User: What surface of this cyanobacterial 2Fe-2S ferredoxin does the nanobody cover?

Expert: The starting model covers the target's N-terminal tail and a largely hydrophobic patch formed by helices and a loop. Every structure here, like every gain, loss or lack of change in binding, is a computational estimate rather than a measurement.

User: These are the sequences, numbered sequentially without an antibody scheme.

Target: MVESMAPSTAPSIAQTTYKCVSICQYQSCQRNGSAEVLAMFQQLRLPEFTVSGCGCLGQCSSGPTVKVNPDDVWYCRVKPTDVPEIIEQHLQEGKPVDRLLHPRIHPRFY

Starting nanobody: EVQLQASGGGFVQPGGSLRLSCAASGAISSMSSAGWFRQAPGKEREFVSAIYLKYPNLHYYADSVKGRFTISRDNSKNTVYLQMNSLRAEDTATYYCAWGDRFFGYPAEVYWGQGTQVTVSS

Predicted complex (target, then binder):
Amino acid sequence: MVESMAPSTAPSIAQTTYKCVSICQYQSCQRNGSAEVLAMFQQLRLPEFTVSGCGCLGQCSSGPTVKVNPDDVWYCRVKPTDVPEIIEQHLQEGKPVDRLLHPRIHPRFY
Amino acid sequence: EVQLQASGGGFVQPGGSLRLSCAASGAISSMSSAGWFRQAPGKEREFVSAIYLKYPNLHYYADSVKGRFTISRDNSKNTVYLQMNSLRAEDTATYYCAWGDRFFGYPAEVYWGQGTQVTVSS
Repeated sequence: MVESMAPSTAPSIAQTTYKCVSICQYQSCQRNGSAEVLAMFQQLRLPEFTVSGCGCLGQCSSGPTVKVNPDDVWYCRVKPTDVPEIIEQHLQEGKPVDRLLHPRIHPRFY
Repeated sequence: EVQLQASGGGFVQPGGSLRLSCAASGAISSMSSAGWFRQAPGKEREFVSAIYLKYPNLHYYADSVKGRFTISRDNSKNTVYLQMNSLRAEDTATYYCAWGDRFFGYPAEVYWGQGTQVTVSS
């Protein structure tokens, strides 16, 4: 039986750590699949984050580029199949996905 | 066309455990999410937990049940479960399972099961 549900019954995002995911939708990132990356984040919404498309982030040669705020974490070459791992490991558990980190923005230290 | 059968409710003492089951049938192939809501007498229905059916590691819990309740899905069945441990009197409610698309989206269309009563009393 289909019943409409008022939005007030859905979970709210108040009182959780809140992250904003920006996904570059500039033409070269779109050619490399950034629209599909955005769609995957939108399909897998959770109260811990919002997601939106944005203009060029200056890193399109390494696209699809994904930036997570307020963490200031930049991912590059993100594929739709990477999205569940980003959500689970980074957005829910707080640990960035090292293999996807933009190497020039997030250099390794010893 | 979508039918949801919730079961597993009952009476327990505080600190006890119950496992709720929700079996879905019908035209459910387009649904992305399933979950549990509850309603105590005189209160509005409230969210308990939800899970993404294709990505069951992606799940979410209301703060009031985190650490005590676990939502899961049987990979071979159209069935989701709610394992409820360390039950408290405030968990007393009618529990409703729900299946739908984009529980965290707006607007949300949700199919509801019949409720199953959980009563926690000393």

What does F104L in the binder's CDR3 do?

Expert: F104L is predicted to weaken binding. The phenylalanine rests against target P11, R45, L46 and P47, whereas leucine only grazes the first three. Lost packing probably outweighs a new hydrogen bond from binder E109 to target S4.

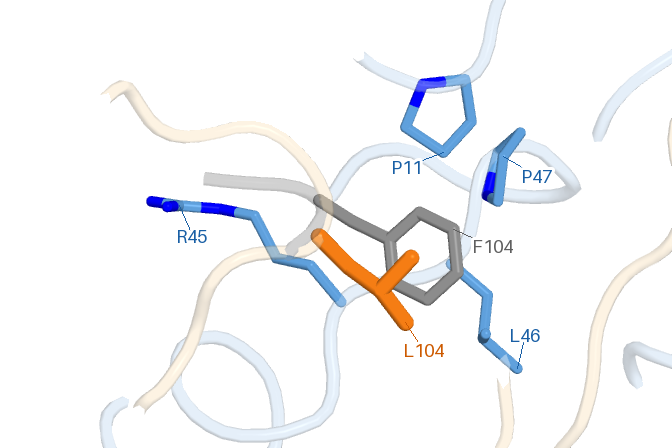
F104L beside target P11, R45, L46 and P47, with the old side chain gray, the new one orange and the target blue. Each close-up shows one of several predicted models, with close polar atoms joined by dashes; the text follows the consensus of the predictions, so the two can differ.

User: And Y106A, in the same loop?

Expert: This replacement is predicted to strengthen binding, and the variant becomes the incumbent, the best design so far. Neither side chain touches the target steadily, but the pose shifts. Binder A108 and V110 form backbone hydrogen bonds with target A10 and S8, and binder Y60 bonds to target T16. Removing the ring may let CDR3 lie along the tail.

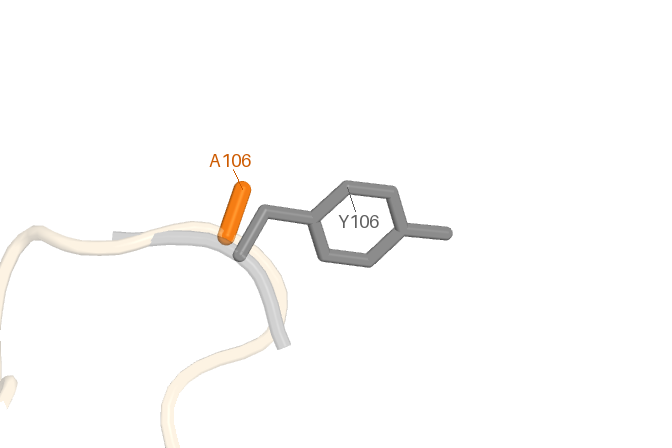
Y106A, with the old binder laid onto the new pose and no target residue near enough to draw.

User: What about Y55R/F103W/Y111F, spanning CDR2 and CDR3?

Expert: Together they are predicted to impair binding severely. In the incumbent, Y55 lies against target L44 and P84, F103 brushes target I13, and Y111 meets target P7. The variant has no reliable pose. Arginine may suit the nonpolar patch poorly, but no single replacement can be blamed.

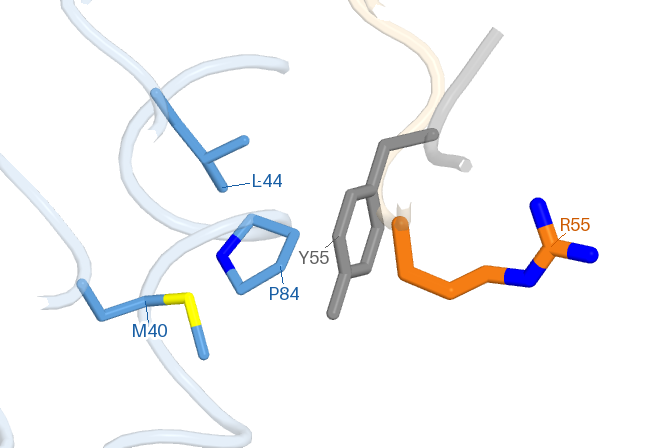
Y55R overlaid on the earlier pose, near target M40, L44 and P84.

User: How does Y52W in CDR2 fare?

Expert: It is predicted to weaken binding greatly. The tyrosine contacts target L44 and L46 and hydrogen-bonds to the backbone of target R45. Tryptophan still reaches both leucines, but in a different pose and without that bond, which suggests that hydrophobic contact alone is insufficient.

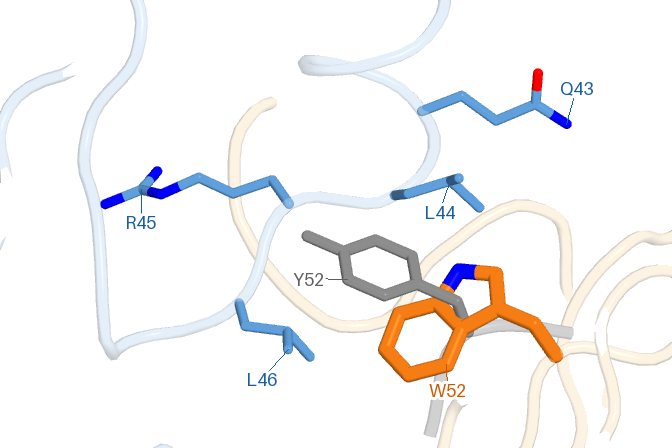
Y52W beside target Q43, L44, R45 and L46.

User: What if the binder carries F104Y?

Expert: The added hydroxyl is predicted to impair binding sharply. The ring keeps target L46 and P47 but trades I13 for R45 as the pose shifts. Binder framework residues F37, F47 and Y60 lose their respective contacts with target P11, I13 and T16, and binder R102 nears the like-charged target R45. A polar tip may fit badly here.

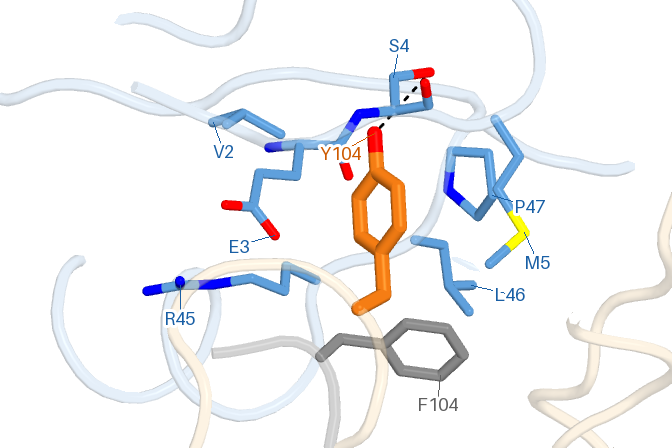
F104Y, with the old binder laid onto the new pose, near target V2 to M5 and R45 to P47.

User: And Y52R?

Expert: Arginine is predicted to weaken binding drastically, and no dependable pose emerges. A flexible, charged chain probably cannot reproduce the tyrosine's fit against the target leucines and backbone.

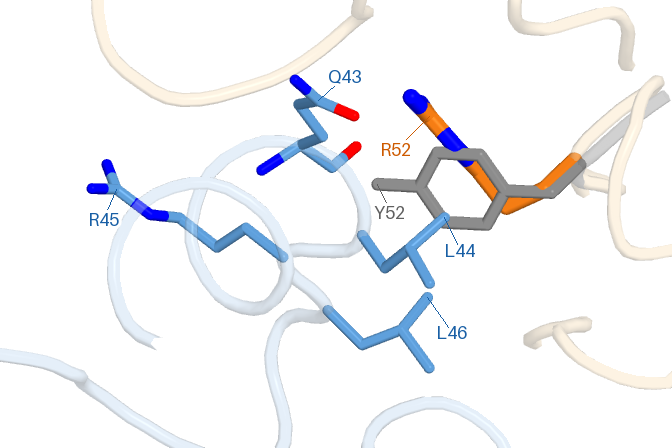
Y52R overlaid on the earlier pose, beside target Q43 to L46.

User: What does Y111P do at the end of CDR3?

Expert: It is predicted to impair binding heavily. The tyrosine's contact with target P7 disappears, the pose moves, and the framework again lets go of target P11, I13 and T16. Proline both removes the aromatic surface and constrains the backbone beside binder V110, so either could matter.

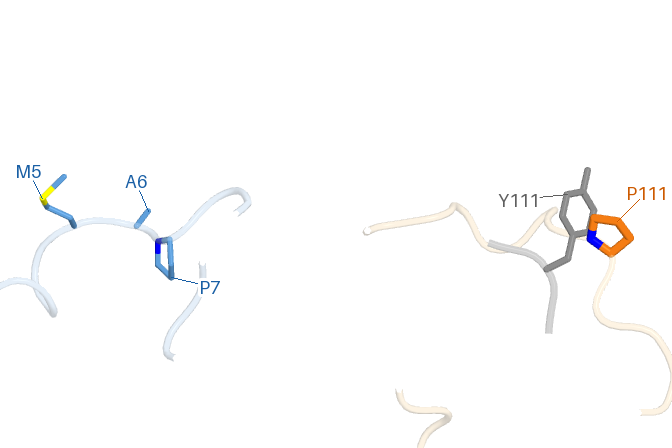
Y111P near target M5, A6 and P7.

User: What about Y52L?

Expert: This variant is predicted to weaken binding greatly, and its placement is uncertain. Leucine is hydrophobic, but its side chain cannot bond to the backbone of target R45. With tryptophan and arginine, it suggests that the site favors tyrosine's ring and hydroxyl together.

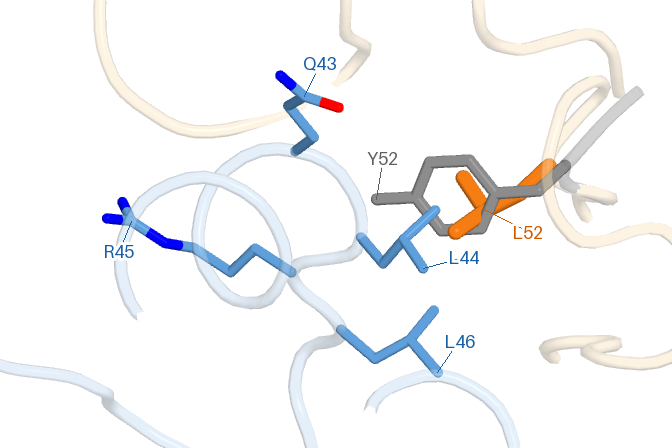
Y52L overlaid on the earlier pose, beside target Q43 to L46.

User: And P107N in CDR3?

Expert: P107N is predicted to impair binding. Proline only skims target T9, and asparagine has no lasting contact. As the pose shifts, binder F47 and F104 leave target I13, and binder Y60 loses its bond to target T16. Proline's rigidity may help shape the loop.

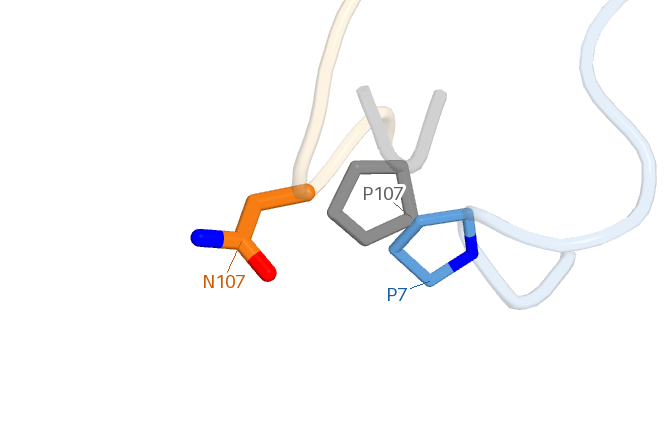
P107N, with the old binder laid onto the new pose, near target P7.

User: How about N57Q in CDR2?

Expert: The longer amide is predicted to improve binding, making this variant the incumbent, with Y106A retained. Both side chains lie against target E88, so the contacts do not explain the gain.

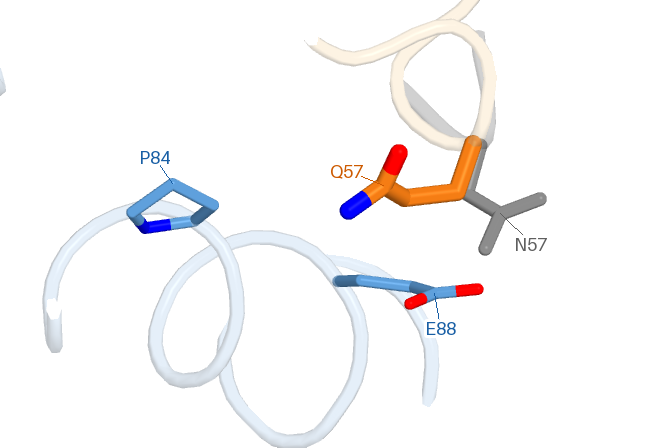
N57Q beside target P84 and E88.

User: What happens with R102L/F104I/A106Q, all in CDR3?

Expert: The combination is predicted to strengthen binding, and all three replacements enter the incumbent. L102 and Q106 brush target I13, with Q106 also grazing S12, where their predecessors had no steady contact. I104 moves to target Q43, while binder F103 takes over target L46 and P47. The binder's own R45 gains contact with target P11. This repacking may explain the gain, but no replacement can be credited individually.

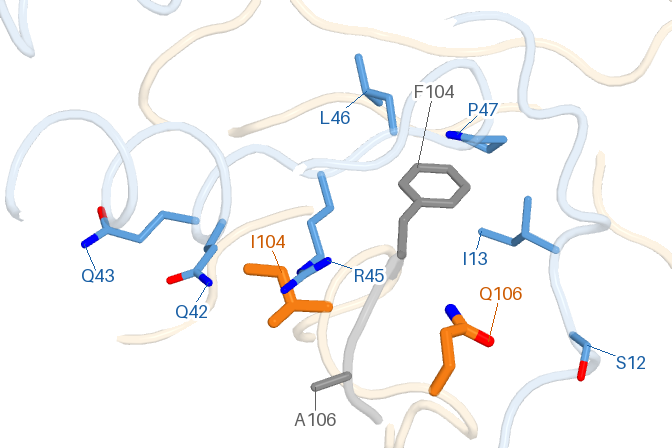
F104I/A106Q near target S12, I13, Q42, Q43 and R45 to P47.

User: And Y52N/Y55N/L58M in CDR2?

Expert: They are predicted to weaken binding severely, leaving no trustworthy pose. The original residues all contact target L44, with Y55 and L58 also covering P84. Swapping rings for small amides probably strips away hydrophobic packing, though the effects cannot be separated.

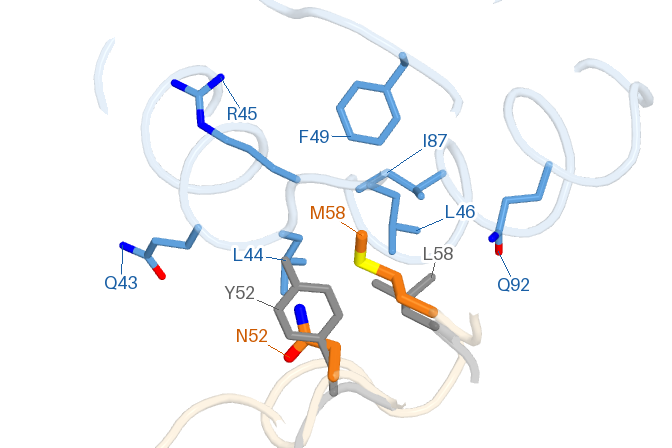
Y52N/L58M overlaid on the earlier pose, near target Q43 to L46, F49, I87 and Q92.

User: What about Q57H/F103L/V110D?

Expert: This set is predicted to impair binding markedly. H57 still meets target E88, but L103 keeps only target L46, losing I13 and P47. D110 loses valine's packing on target A10 and its backbone bond to S8. The pose shifts, and binder F37 and R45 release target P11. The smaller side chain at 103 and the charge at 110 are both plausible causes.

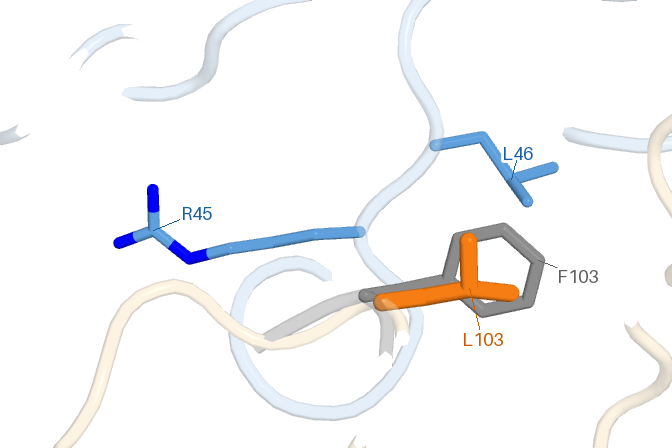
F103L, with the old binder laid onto the new pose, beside target R45 and L46.

User: What does the charge reversal E109R do in CDR3?

Expert: It is predicted to leave binding essentially unchanged, so the incumbent stays. Glutamate hydrogen-bonds to target T9, while arginine lies against target P7 and bonds to its backbone. One polar contact appears to stand in for the other.

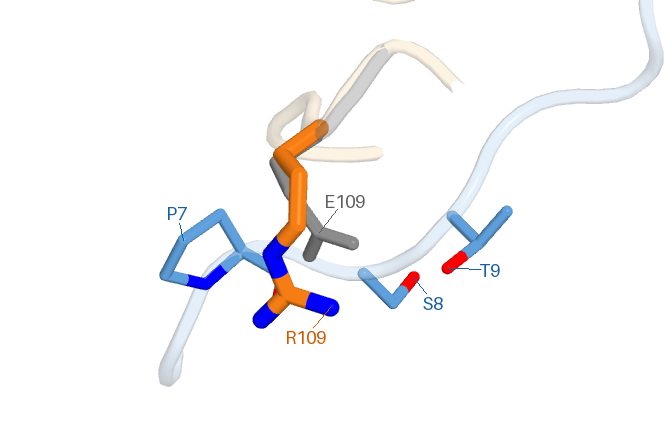
E109R beside target P7, S8 and T9.

User: And L58M alone?

Expert: By itself it is predicted to weaken binding greatly. Methionine touches the same target residues as leucine: L44, P84, I87 and E88. Elsewhere, binder F37, I104 and Y111 lose target A10, Q43 and A6, respectively. Leucine's shape may seat the binder better, but the local contacts do not explain so large a drop.

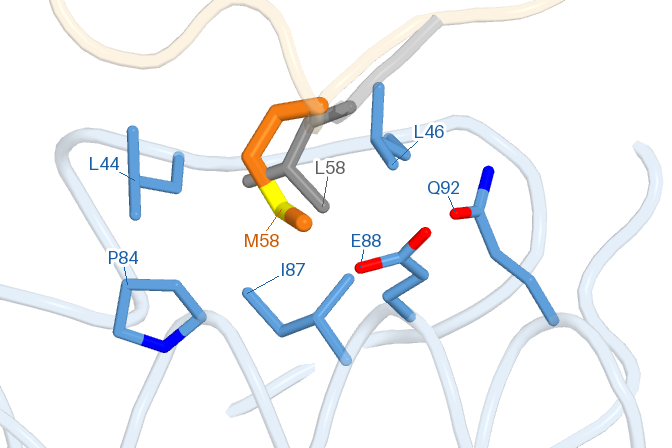
L58M among target L44, L46, P84, I87, E88 and Q92.

User: How does Y52W/L58F/A108R fare?

Expert: It is predicted to impair binding drastically, with no credible pose. All three side chains grow, at the hydrophobic patch and where binder A108 pairs with the backbone of target A10. Crowding is possible, although Y52W was already unfavorable alone.

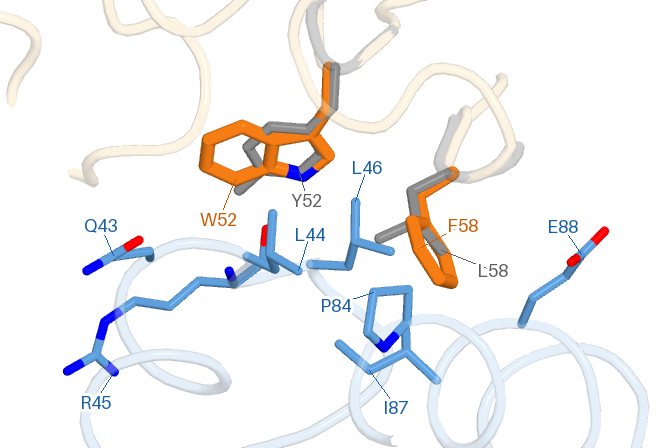
Y52W/L58F overlaid on the earlier pose, near target Q43 to L46, P84, I87 and E88.

User: And L58I/E109T/Y111S?

Expert: These replacements are predicted to weaken binding. I58 stays on the patch, exchanging target E88 for L46. T109 loses the bond to target T9, and S111 gives up the ring's contact with target M5, A6 and P7. The pose shifts, and the framework loses target A10 and P11. A looser hold on the tail may be responsible.

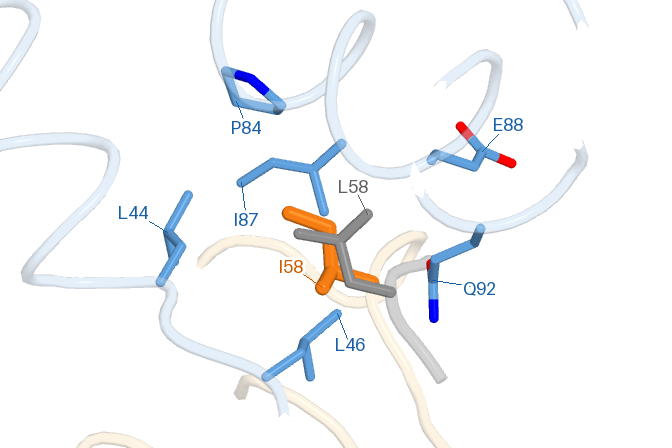
L58I among target L44, L46, P84, I87, E88 and Q92.

User: Which design is best overall?

Expert: The incumbent, carrying N57Q/R102L/F104I/Y106Q relative to the start, is predicted to bind far more strongly, and its interface is modelled with confidence.

Final sequence: EVQLQASGGGFVQPGGSLRLSCAASGAISSMSSAGWFRQAPGKEREFVSAIYLKYPQLHYYADSVKGRFTISRDNSKNTVYLQMNSLRAEDTATYYCAWGDLFIGQPAEVYWGQGTQVTVSS

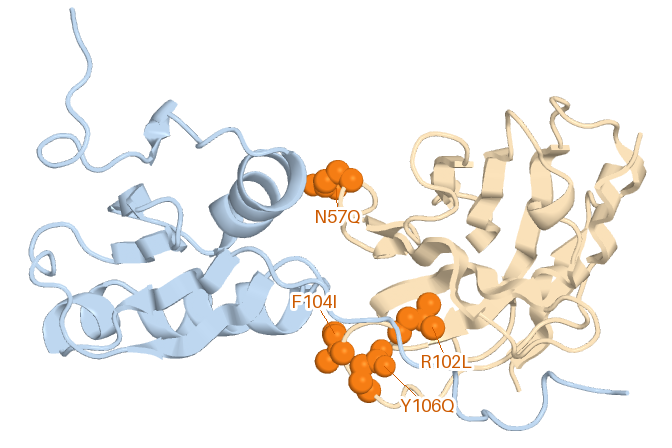
The final complex, with the target pale blue, the binder pale orange and the changed side chains as orange spheres.

User: What does this target want from a binder?

Expert: The predictions favor a closely fitted CDR2 on the hydrophobic patch: tyrosine at binder 52 to cover target L44 and L46 and bond to the R45 backbone, and leucine at 58 against target L44, P84 and I87. Binder Y55 adds aromatic packing, and glutamine is preferred to asparagine at 57. In CDR3, the favored arrangement puts a phenylalanine on target L46 and P47, from position 104 initially and 103 finally.

Along the target's tail, the models favor backbone pairing by binder A108 and V110, proline at 107 and tyrosine at 111, supported by framework F37, F47, Y60 and W112. Position 109 accepts either glutamate or arginine. The predictions argue against replacing Y52, methionine at 58, tyrosine at 104 or 106, proline at 111, and changes that pull the framework off the tail.